# Reading an antibody interface with YlaC, side chain by side chain

The target is the UPF0291 protein YlaC from Lactococcus lactis subsp. lactis: MAITNEQVERINELARKKKAEGLSEAELEEQALLRRAYLDSVKANFRSQVETIKVIDEKTGEDVTPDKLKEIQRKNGMRD

The starting binder is an antibody Fv: VH: QVQLQESGPGLVKPSETLSLTCTVSGFSISSFLLHWVRQAPGKGLEWLGVIADEGVTLYNTPFTSRLTISVDTSKNQFSLKLSSVTAADTAVYYCARFELDDDYHWGQGTLVTVSS VL: EIVLTQSPDFQSVTPKEKVTITCRASQSVLSSLHWYQQKPDQSPKLLIKHATSLESGIPSRFSGSGSGTDFTLTINSLEAEDAATYYCQQSLQIPYTFGQGTKLEIK

In silico complex, binder last:
Amino acid sequence: MAITNEQVERINELARKKKAEGLSEAELEEQALLRRAYLDSVKANFRSQVETIKVIDEKTGEDVTPDKLKEIQRKNGMRD
Amino acid sequence: QVQLQESGPGLVKPSETLSLTCTVSGFSISSFLLHWVRQAPGKGLEWLGVIADEGVTLYNTPFTSRLTISVDTSKNQFSLKLSSVTAADTAVYYCARFELDDDYHWGQGTLVTVSS
Amino acid sequence: EIVLTQSPDFQSVTPKEKVTITCRASQSVLSSLHWYQQKPDQSPKLLIKHATSLESGIPSRFSGSGSGTDFTLTINSLEAEDAATYYCQQSLQIPYTFGQGTKLEIK
């Protein structure tokens, strides 16, 4: 799931509050959930980048992209 | 105490592979985003890439064909390999943990010189 | 990719003066912007996290402000030890990016 701008700003707000005065139990739980959401968003961004990459053999110039990755790229319209 | 420490050869020959290891303590690397950043002499900071849990990696665009970042959770280490190096790859290499909700942690850095 | 542009590239400054360094992002980074100090032959040292939060052990003469695309690092009474290069860095999206740096020298 994509993280929203509101969630990112809440992450930043909680980090500042933790530094300045500490967090309540409820705020610590909220922070843990938001941290997980951020990490999941970063992992989704990694998948998107992989889905557009071709792996080229330096010596031969051949496209050696693994077949599983080629299938994902075709499914998403990034490769024919 | 969270600590990161780079290690590896300080001199690498052109066309060979630069290989560095970051040893971490004070946290488990399986739960964090772990980064490599470098700085050529007299230049600015350049983000190289990141590894997440499950071994998912993302590399900065100029390095996608040459860079491999990997993790060894049993040793609490993660590594960088940069193939086909030239003098332009001479830099101080830093490993780092960039935490969203708390402190950022940098290694001390290690200079790698690419020279014949 | 989010480009961070700092201003000025360098500045020669007199002790006790107020110094302002700016960082402009090519698109909004919300408040996910951080400031570092780097002295020769040292690793970067985090000064300000999340635009405005002063790190532990950093003198109170350092402060940060801004959000979105325009950010400022302020040194409110420069000390000689503050001669260094300063970088901004965004953590909103990967790839993480750094500003080109601002070098401060003592007159």

The site lies on YlaC's helices, between Asn5 and Gln49. It mixes hydrophobic residues such as Ile11, Leu39 and Phe46 with positively charged ones such as Lys19, Arg35 and Lys43. Numbering runs sequentially along each chain rather than following an antibody scheme. All structures and binding outcomes here are computed, and none has been measured.

Each variant is compared with the parent sequence, meaning the best design so far. Mutations carry forward only where stated.

## The CDR3 loops and CDR-H2

Light-chain I94M changes CDR-L3 in the starting design, which has no reliable pose from which to read contacts. Predicted binding improves, and this becomes the parent sequence. Met94 rests against target Phe46 and makes a backbone hydrogen bond to Gln49. Its flexible, unbranched side chain may fit the aromatic ring more easily.

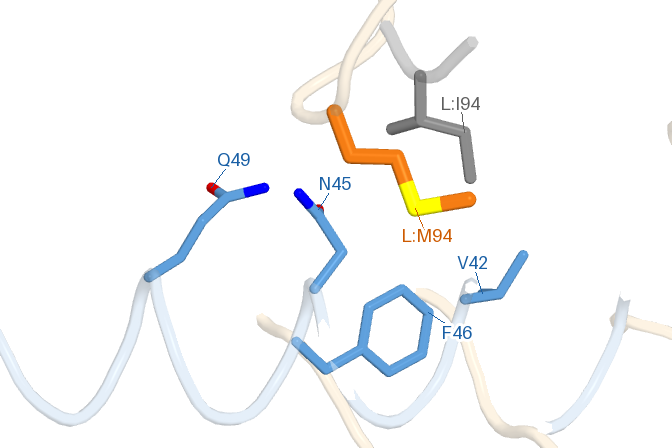
Light-chain I94M, with the old side chain in gray, the new in orange, and target Val42, Asn45, Phe46 and Gln49 in blue. These views use one predicted model apiece and draw its polar contacts as dashes; the text counts only contacts that most of the models share.

Heavy-chain L58K, E99M and L100I alter residues that touch target Phe46 and Gln49, pair with Arg35, and contact Ile11 and Tyr38, respectively. The variant roughly matches the parent in predicted binding, but its pose is too uncertain to interpret.

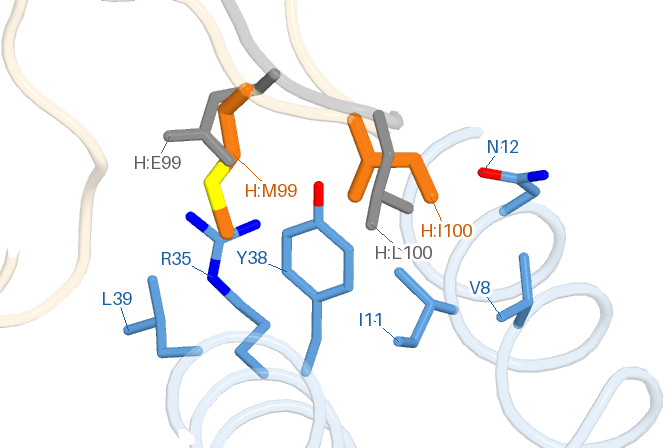
Heavy-chain L100I and E99M near target Ile11, Arg35 and Tyr38.

Heavy-chain L100W enlarges the CDR-H3 leucine lying against target Ile11 and Tyr38. The modelled interface is about as stable as before. Tryptophan additionally reaches target Gln31, Leu34 and Arg35, but heavy-chain Leu33 loses target Tyr38, so gains and losses may cancel.

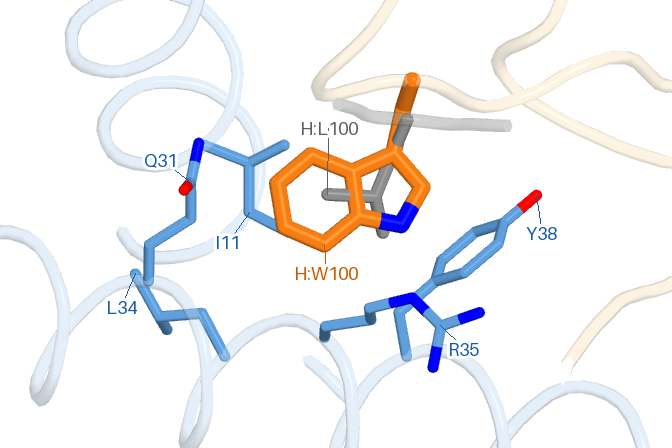
Heavy-chain L100W among target Ile11, Leu34, Arg35 and Tyr38, with the old binder overlaid on the new pose.

Heavy-chain L100T makes that same leucine small and polar. The variant is predicted to associate about as readily as the parent. In a shifted pose, threonine touches target Val8 and Tyr38 and hydrogen-bonds to Asn12, suggesting that bulk is optional here.

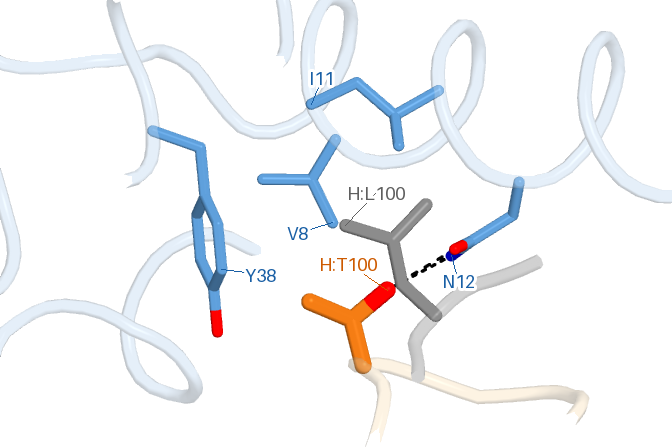
Heavy-chain L100T beside target Val8, Ile11, Asn12 and Tyr38.

Heavy-chain L58K, alone this time, replaces the CDR-H2 leucine against target Phe46 and Gln49. Predicted binding is essentially unchanged. Lysine keeps both contacts and hydrogen-bonds to Gln49, a gain perhaps offset by the lost salt bridge between heavy-chain Asp103 and target Lys19.

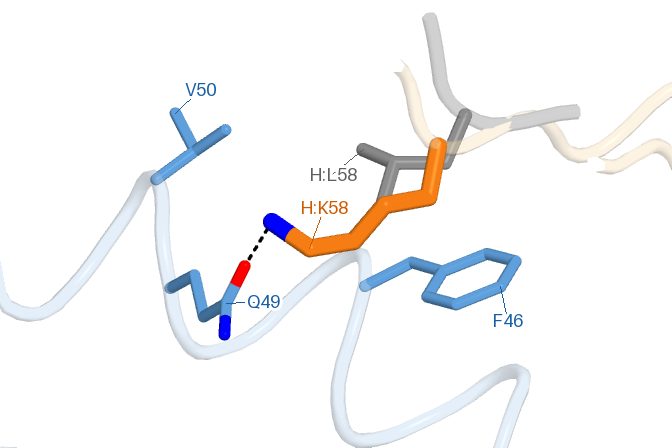
Heavy-chain L58K beside target Phe46, Gln49 and Val50.

## Around target Arg35

Heavy-chain L33W enlarges a CDR-H1 residue nestled against target Tyr38, Leu39 and Val42. Computed binding stays about level with the parent's. The pose shifts, and tryptophan trades Val42 for Arg35, while heavy-chain Asp53 switches its salt bridge from target Lys43 to Arg35. The bulk seems mainly to rearrange contacts.

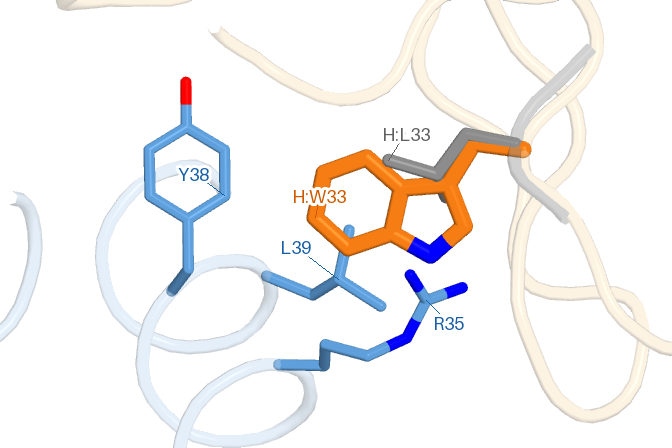
Heavy-chain L33W with target Arg35, Tyr38 and Leu39, the old binder overlaid on the new pose.

Heavy-chain S31Y replaces a serine that makes a backbone hydrogen bond to target Arg35. The predicted interface is about as stable as before. Tyrosine finds no lasting partner, though new contacts elsewhere, including heavy-chain Asp53 against target Leu39, may compensate.

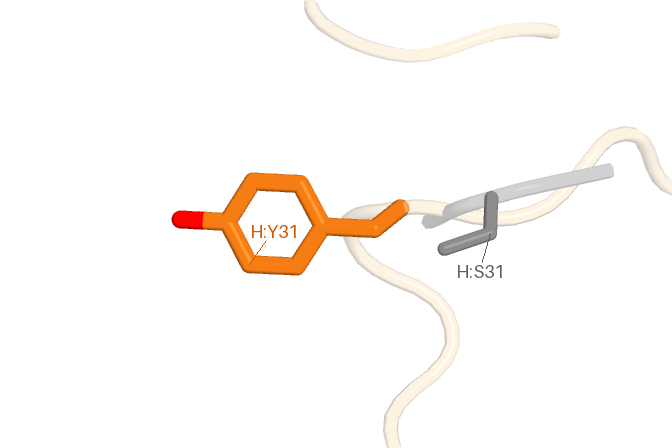
Heavy-chain S31Y, with no target residue close enough to draw.

Heavy-chain E99D, D101Q and D103Y change CDR-H3 acids, the first two paired with target Arg35 and the third with Lys19. The variant is expected to associate about as readily as the parent. No dependable pose emerges, so the fate of those salt bridges is unknown.

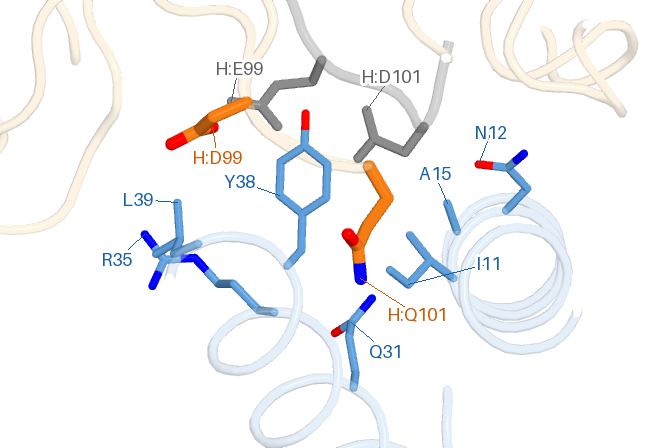
Heavy-chain D101Q and E99D near target Asn12, Gln31 and Arg35.

## Around target Phe46 and Tyr38

Light-chain M94V shortens the methionine that meets target Phe46 and Gln49. Predicted binding is probably impaired, and the pose is uncertain. Valine, like the original isoleucine, branches close to the backbone and may lack methionine's reach.

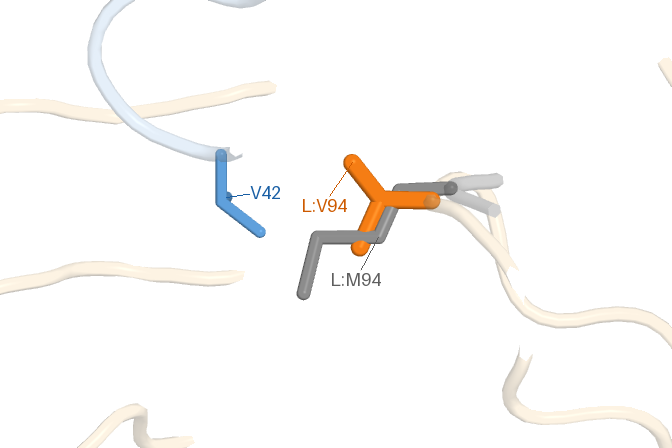
Light-chain M94V near target Val42, with the old binder overlaid on the new pose.

Heavy-chain L100E puts an acid where leucine touches target Ile11 and Tyr38. It slightly underperforms the parent in predicted binding and yields no reliable pose. Since polar threonine is tolerated, the likely cost is placing a full charge against a hydrophobic patch.

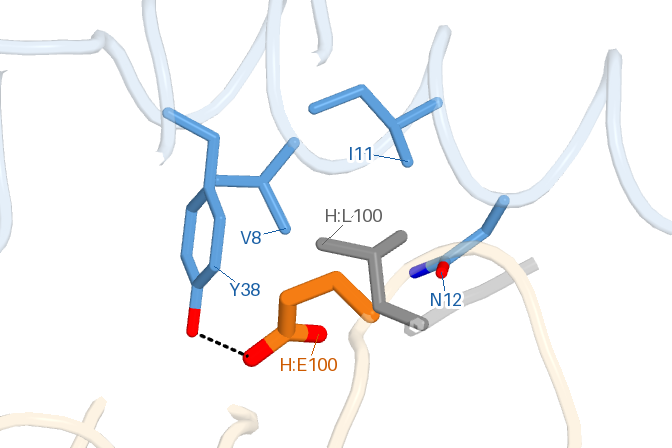
Heavy-chain L100E near target Val8, Ile11, Asn12 and Tyr38.

Heavy-chain V50L lengthens a CDR-H2 residue touching target Phe46. Modelled stability stays about the same. Leu50 makes no steady contact, and the pose shifts. Heavy-chain Leu58 moves from target Phe46 to Val42, one of several exchanges that may balance out.

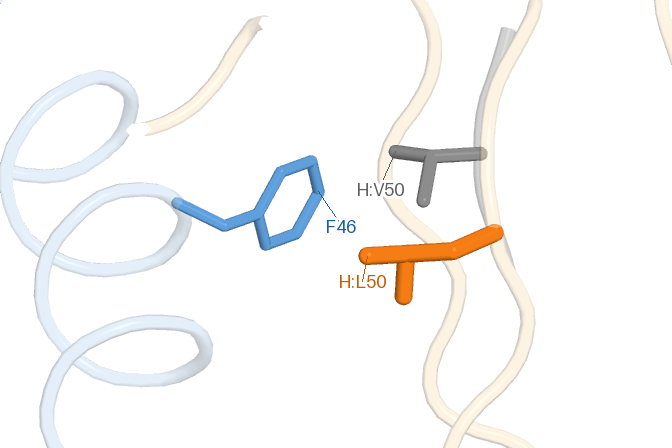
Heavy-chain V50L beside target Phe46.

## CDR-H1 and CDR-H2

Heavy-chain S31N and L58K change the serine bonded to target Arg35 and the leucine against Phe46 and Gln49. The variant is predicted to associate less readily than the parent. L58K alone is neutral, which points to Asn31 or the combination, but there is no trustworthy pose to explain why.

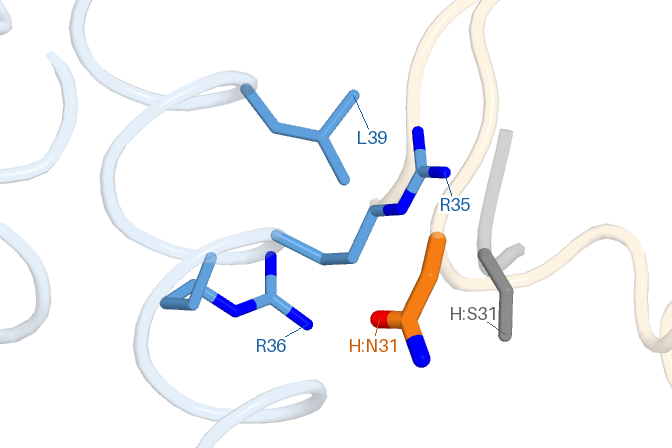
Heavy-chain S31N near target Arg35, Arg36 and Leu39.

Heavy-chain S31N now comes with F32Y and V56S. In the parent, Ser31 bonds to target Arg35, Phe32 grazes it, and Val56 lies against target Lys43 and Phe46. Predicted binding is greatly improved, and all three mutations enter the parent sequence.

Asn31 and Tyr32 engage the target much as their predecessors do, while Ser56 keeps only Phe46. The pose shifts, bringing heavy-chain Leu33 and Ala52 onto target Phe46 and letting heavy-chain Thr57 hydrogen-bond with target Arg47, backbone to backbone. A smaller residue 56 may let the loop settle differently, but no single mutation can take the credit.

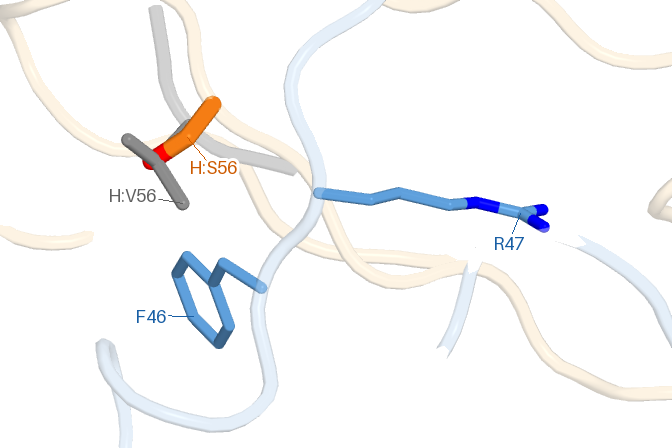
Heavy-chain V56S beside target Phe46 and Arg47, with the old binder overlaid on the new pose.

Heavy-chain Y59W enlarges a tyrosine that only brushes target Gln49. It underperforms the parent in predicted binding. Tryptophan reaches target Lys68 and Leu69, but the pose shifts and the newly gained Phe46 and Arg47 contacts disappear. Reaching outside the site may pull the loop out of position.

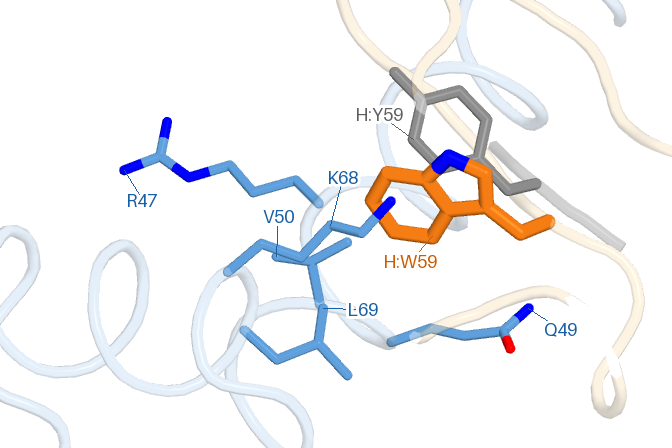
Heavy-chain Y59W with target Gln49, Lys68 and Leu69.

Heavy-chain Y32F and T57A come with light-chain S91T. Tyr32 and Ser91 skim target Arg35 and Tyr38, respectively, while Thr57 makes the backbone bond to target Arg47. The modelled interface is about as stable as before. All three replacements touch the target only lightly, and heavy-chain Asp53 regains its salt bridge to target Lys43. Neither Tyr32's hydroxyl nor that backbone bond appears essential.

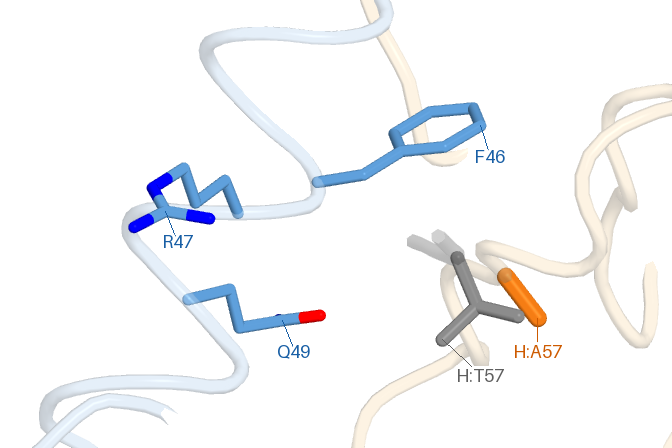
Heavy-chain T57A near target Phe46, Arg47 and Gln49.

## The heavy-chain face, from target Arg35 to Gln49

Heavy-chain L58K and L100P replace one leucine on target Phe46 and another on Ile11, Arg35 and Tyr38. The variant is predicted to associate more readily and becomes the parent sequence. Lys58 keeps target Phe46, Pro100 keeps only Tyr38, and heavy-chain Asp53 pairs with target Lys43. Proline may stiffen CDR-H3 in a useful shape, although neither mutation is tested alone in this background.

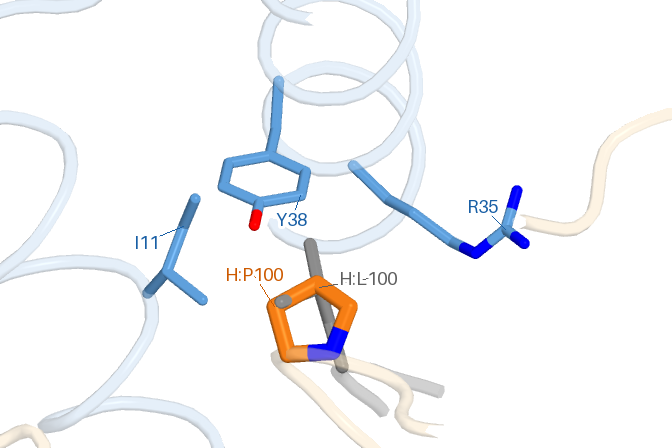
Heavy-chain L100P beside target Ile11, Arg35 and Tyr38.

Heavy-chain E99M replaces a glutamate salt-bridged to target Arg35. Predicted binding improves slightly, and the mutation is kept. Methionine lies along target Arg35 and Leu39, while heavy-chain Leu33 gains target Tyr38 and Pro100 gains Ile11. Arginine has a hydrocarbon stem as well as a charged tip, so packing may substitute for charge pairing, especially with heavy-chain Asp101 still supplying a salt bridge.

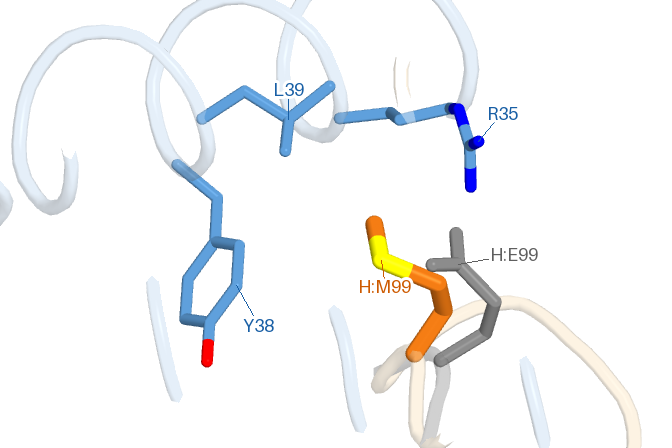
Heavy-chain E99M beside target Arg35, Tyr38 and Leu39.

Heavy-chain L33W and S56L come with light-chain S53Q. Leu33 contacts target Tyr38, Leu39 and Val42, Ser56 meets target Phe46, and Ser53 touches target Arg16. The variant falls far below the parent in predicted binding and has no reliable pose. Three larger side chains may crowd the interface, but the blame cannot be assigned, and L33W alone is neutral in an earlier parent.

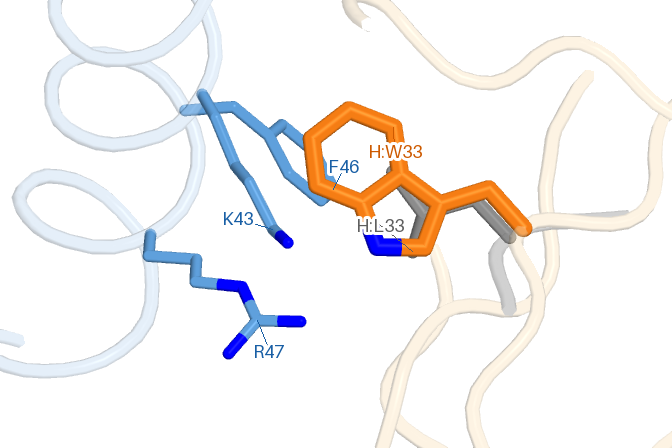
Heavy-chain L33W near target Lys43, Phe46 and Arg47, with the old binder overlaid on the new pose.

Heavy-chain K58I replaces the lysine that rests on target Phe46 and hydrogen-bonds to Gln49. The modelled interface is less stable. Isoleucine touches target Asn45 instead, and both heavy-chain Val50 and light-chain Met94 lose Phe46. Since leucine is also accommodated here, branching near the backbone seems a likelier problem than the lost charge.

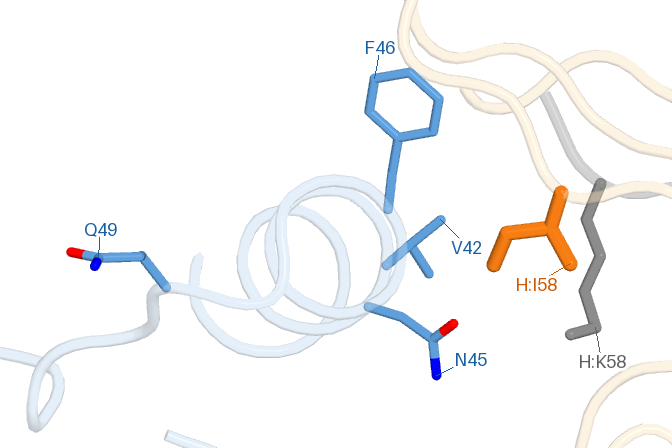
Heavy-chain K58I with target Val42, Asn45, Phe46 and Gln49.

## The whole interface

The best design carries light-chain I94M and heavy-chain S31N, F32Y, V56S, L58K, E99M and L100P. It has a confidently modelled interface and is predicted to bind far better than the start.

Its sequence is: VH: QVQLQESGPGLVKPSETLSLTCTVSGFSISNYLLHWVRQAPGKGLEWLGVIADEGSTKYNTPFTSRLTISVDTSKNQFSLKLSSVTAADTAVYYCARFMPDDDYHWGQGTLVTVSS VL: EIVLTQSPDFQSVTPKEKVTITCRASQSVLSSLHWYQQKPDQSPKLLIKHATSLESGIPSRFSGSGSGTDFTLTINSLEAEDAATYYCQQSLQMPYTFGQGTKLEIK

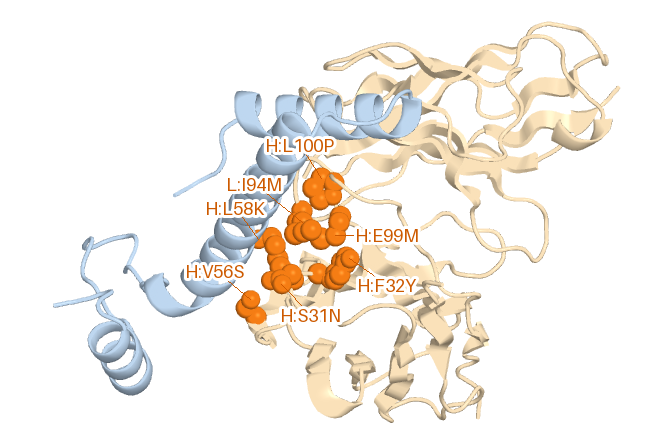
The final complex, with the target in pale blue, the binder in pale orange and side chains that differ from the start as orange spheres.

The predictions favor surrounding target Phe46 with long, flexible side chains at light-chain 94 and heavy-chain 58, alongside small ones at heavy-chain 50 and 56. They favor hydrophobic cover for target Ile11, Tyr38, Leu39 and Val42, supplied by heavy-chain Leu33, Met99 and Pro100.

Acids complement the surrounding positive charges: heavy-chain Asp53 pairs with target Lys43, Asp101 with target Arg35, and Asp103 joins light-chain Glu55 at target Lys19. Light-chain Ser31, Ser32 and His50 add hydrogen bonds around target Glu9, Asn12 and Arg16, though no variant tests them.

The predictions argue against isoleucine at heavy-chain 58 or light-chain 94, and probably valine at the latter. They also disfavor glutamate at heavy-chain 100, tryptophan at heavy-chain 59, and enlarging heavy-chain 33 and 56 together with light-chain 53. On this surface, they reward side chains that fit around the aromatic residues more than those that simply add bulk.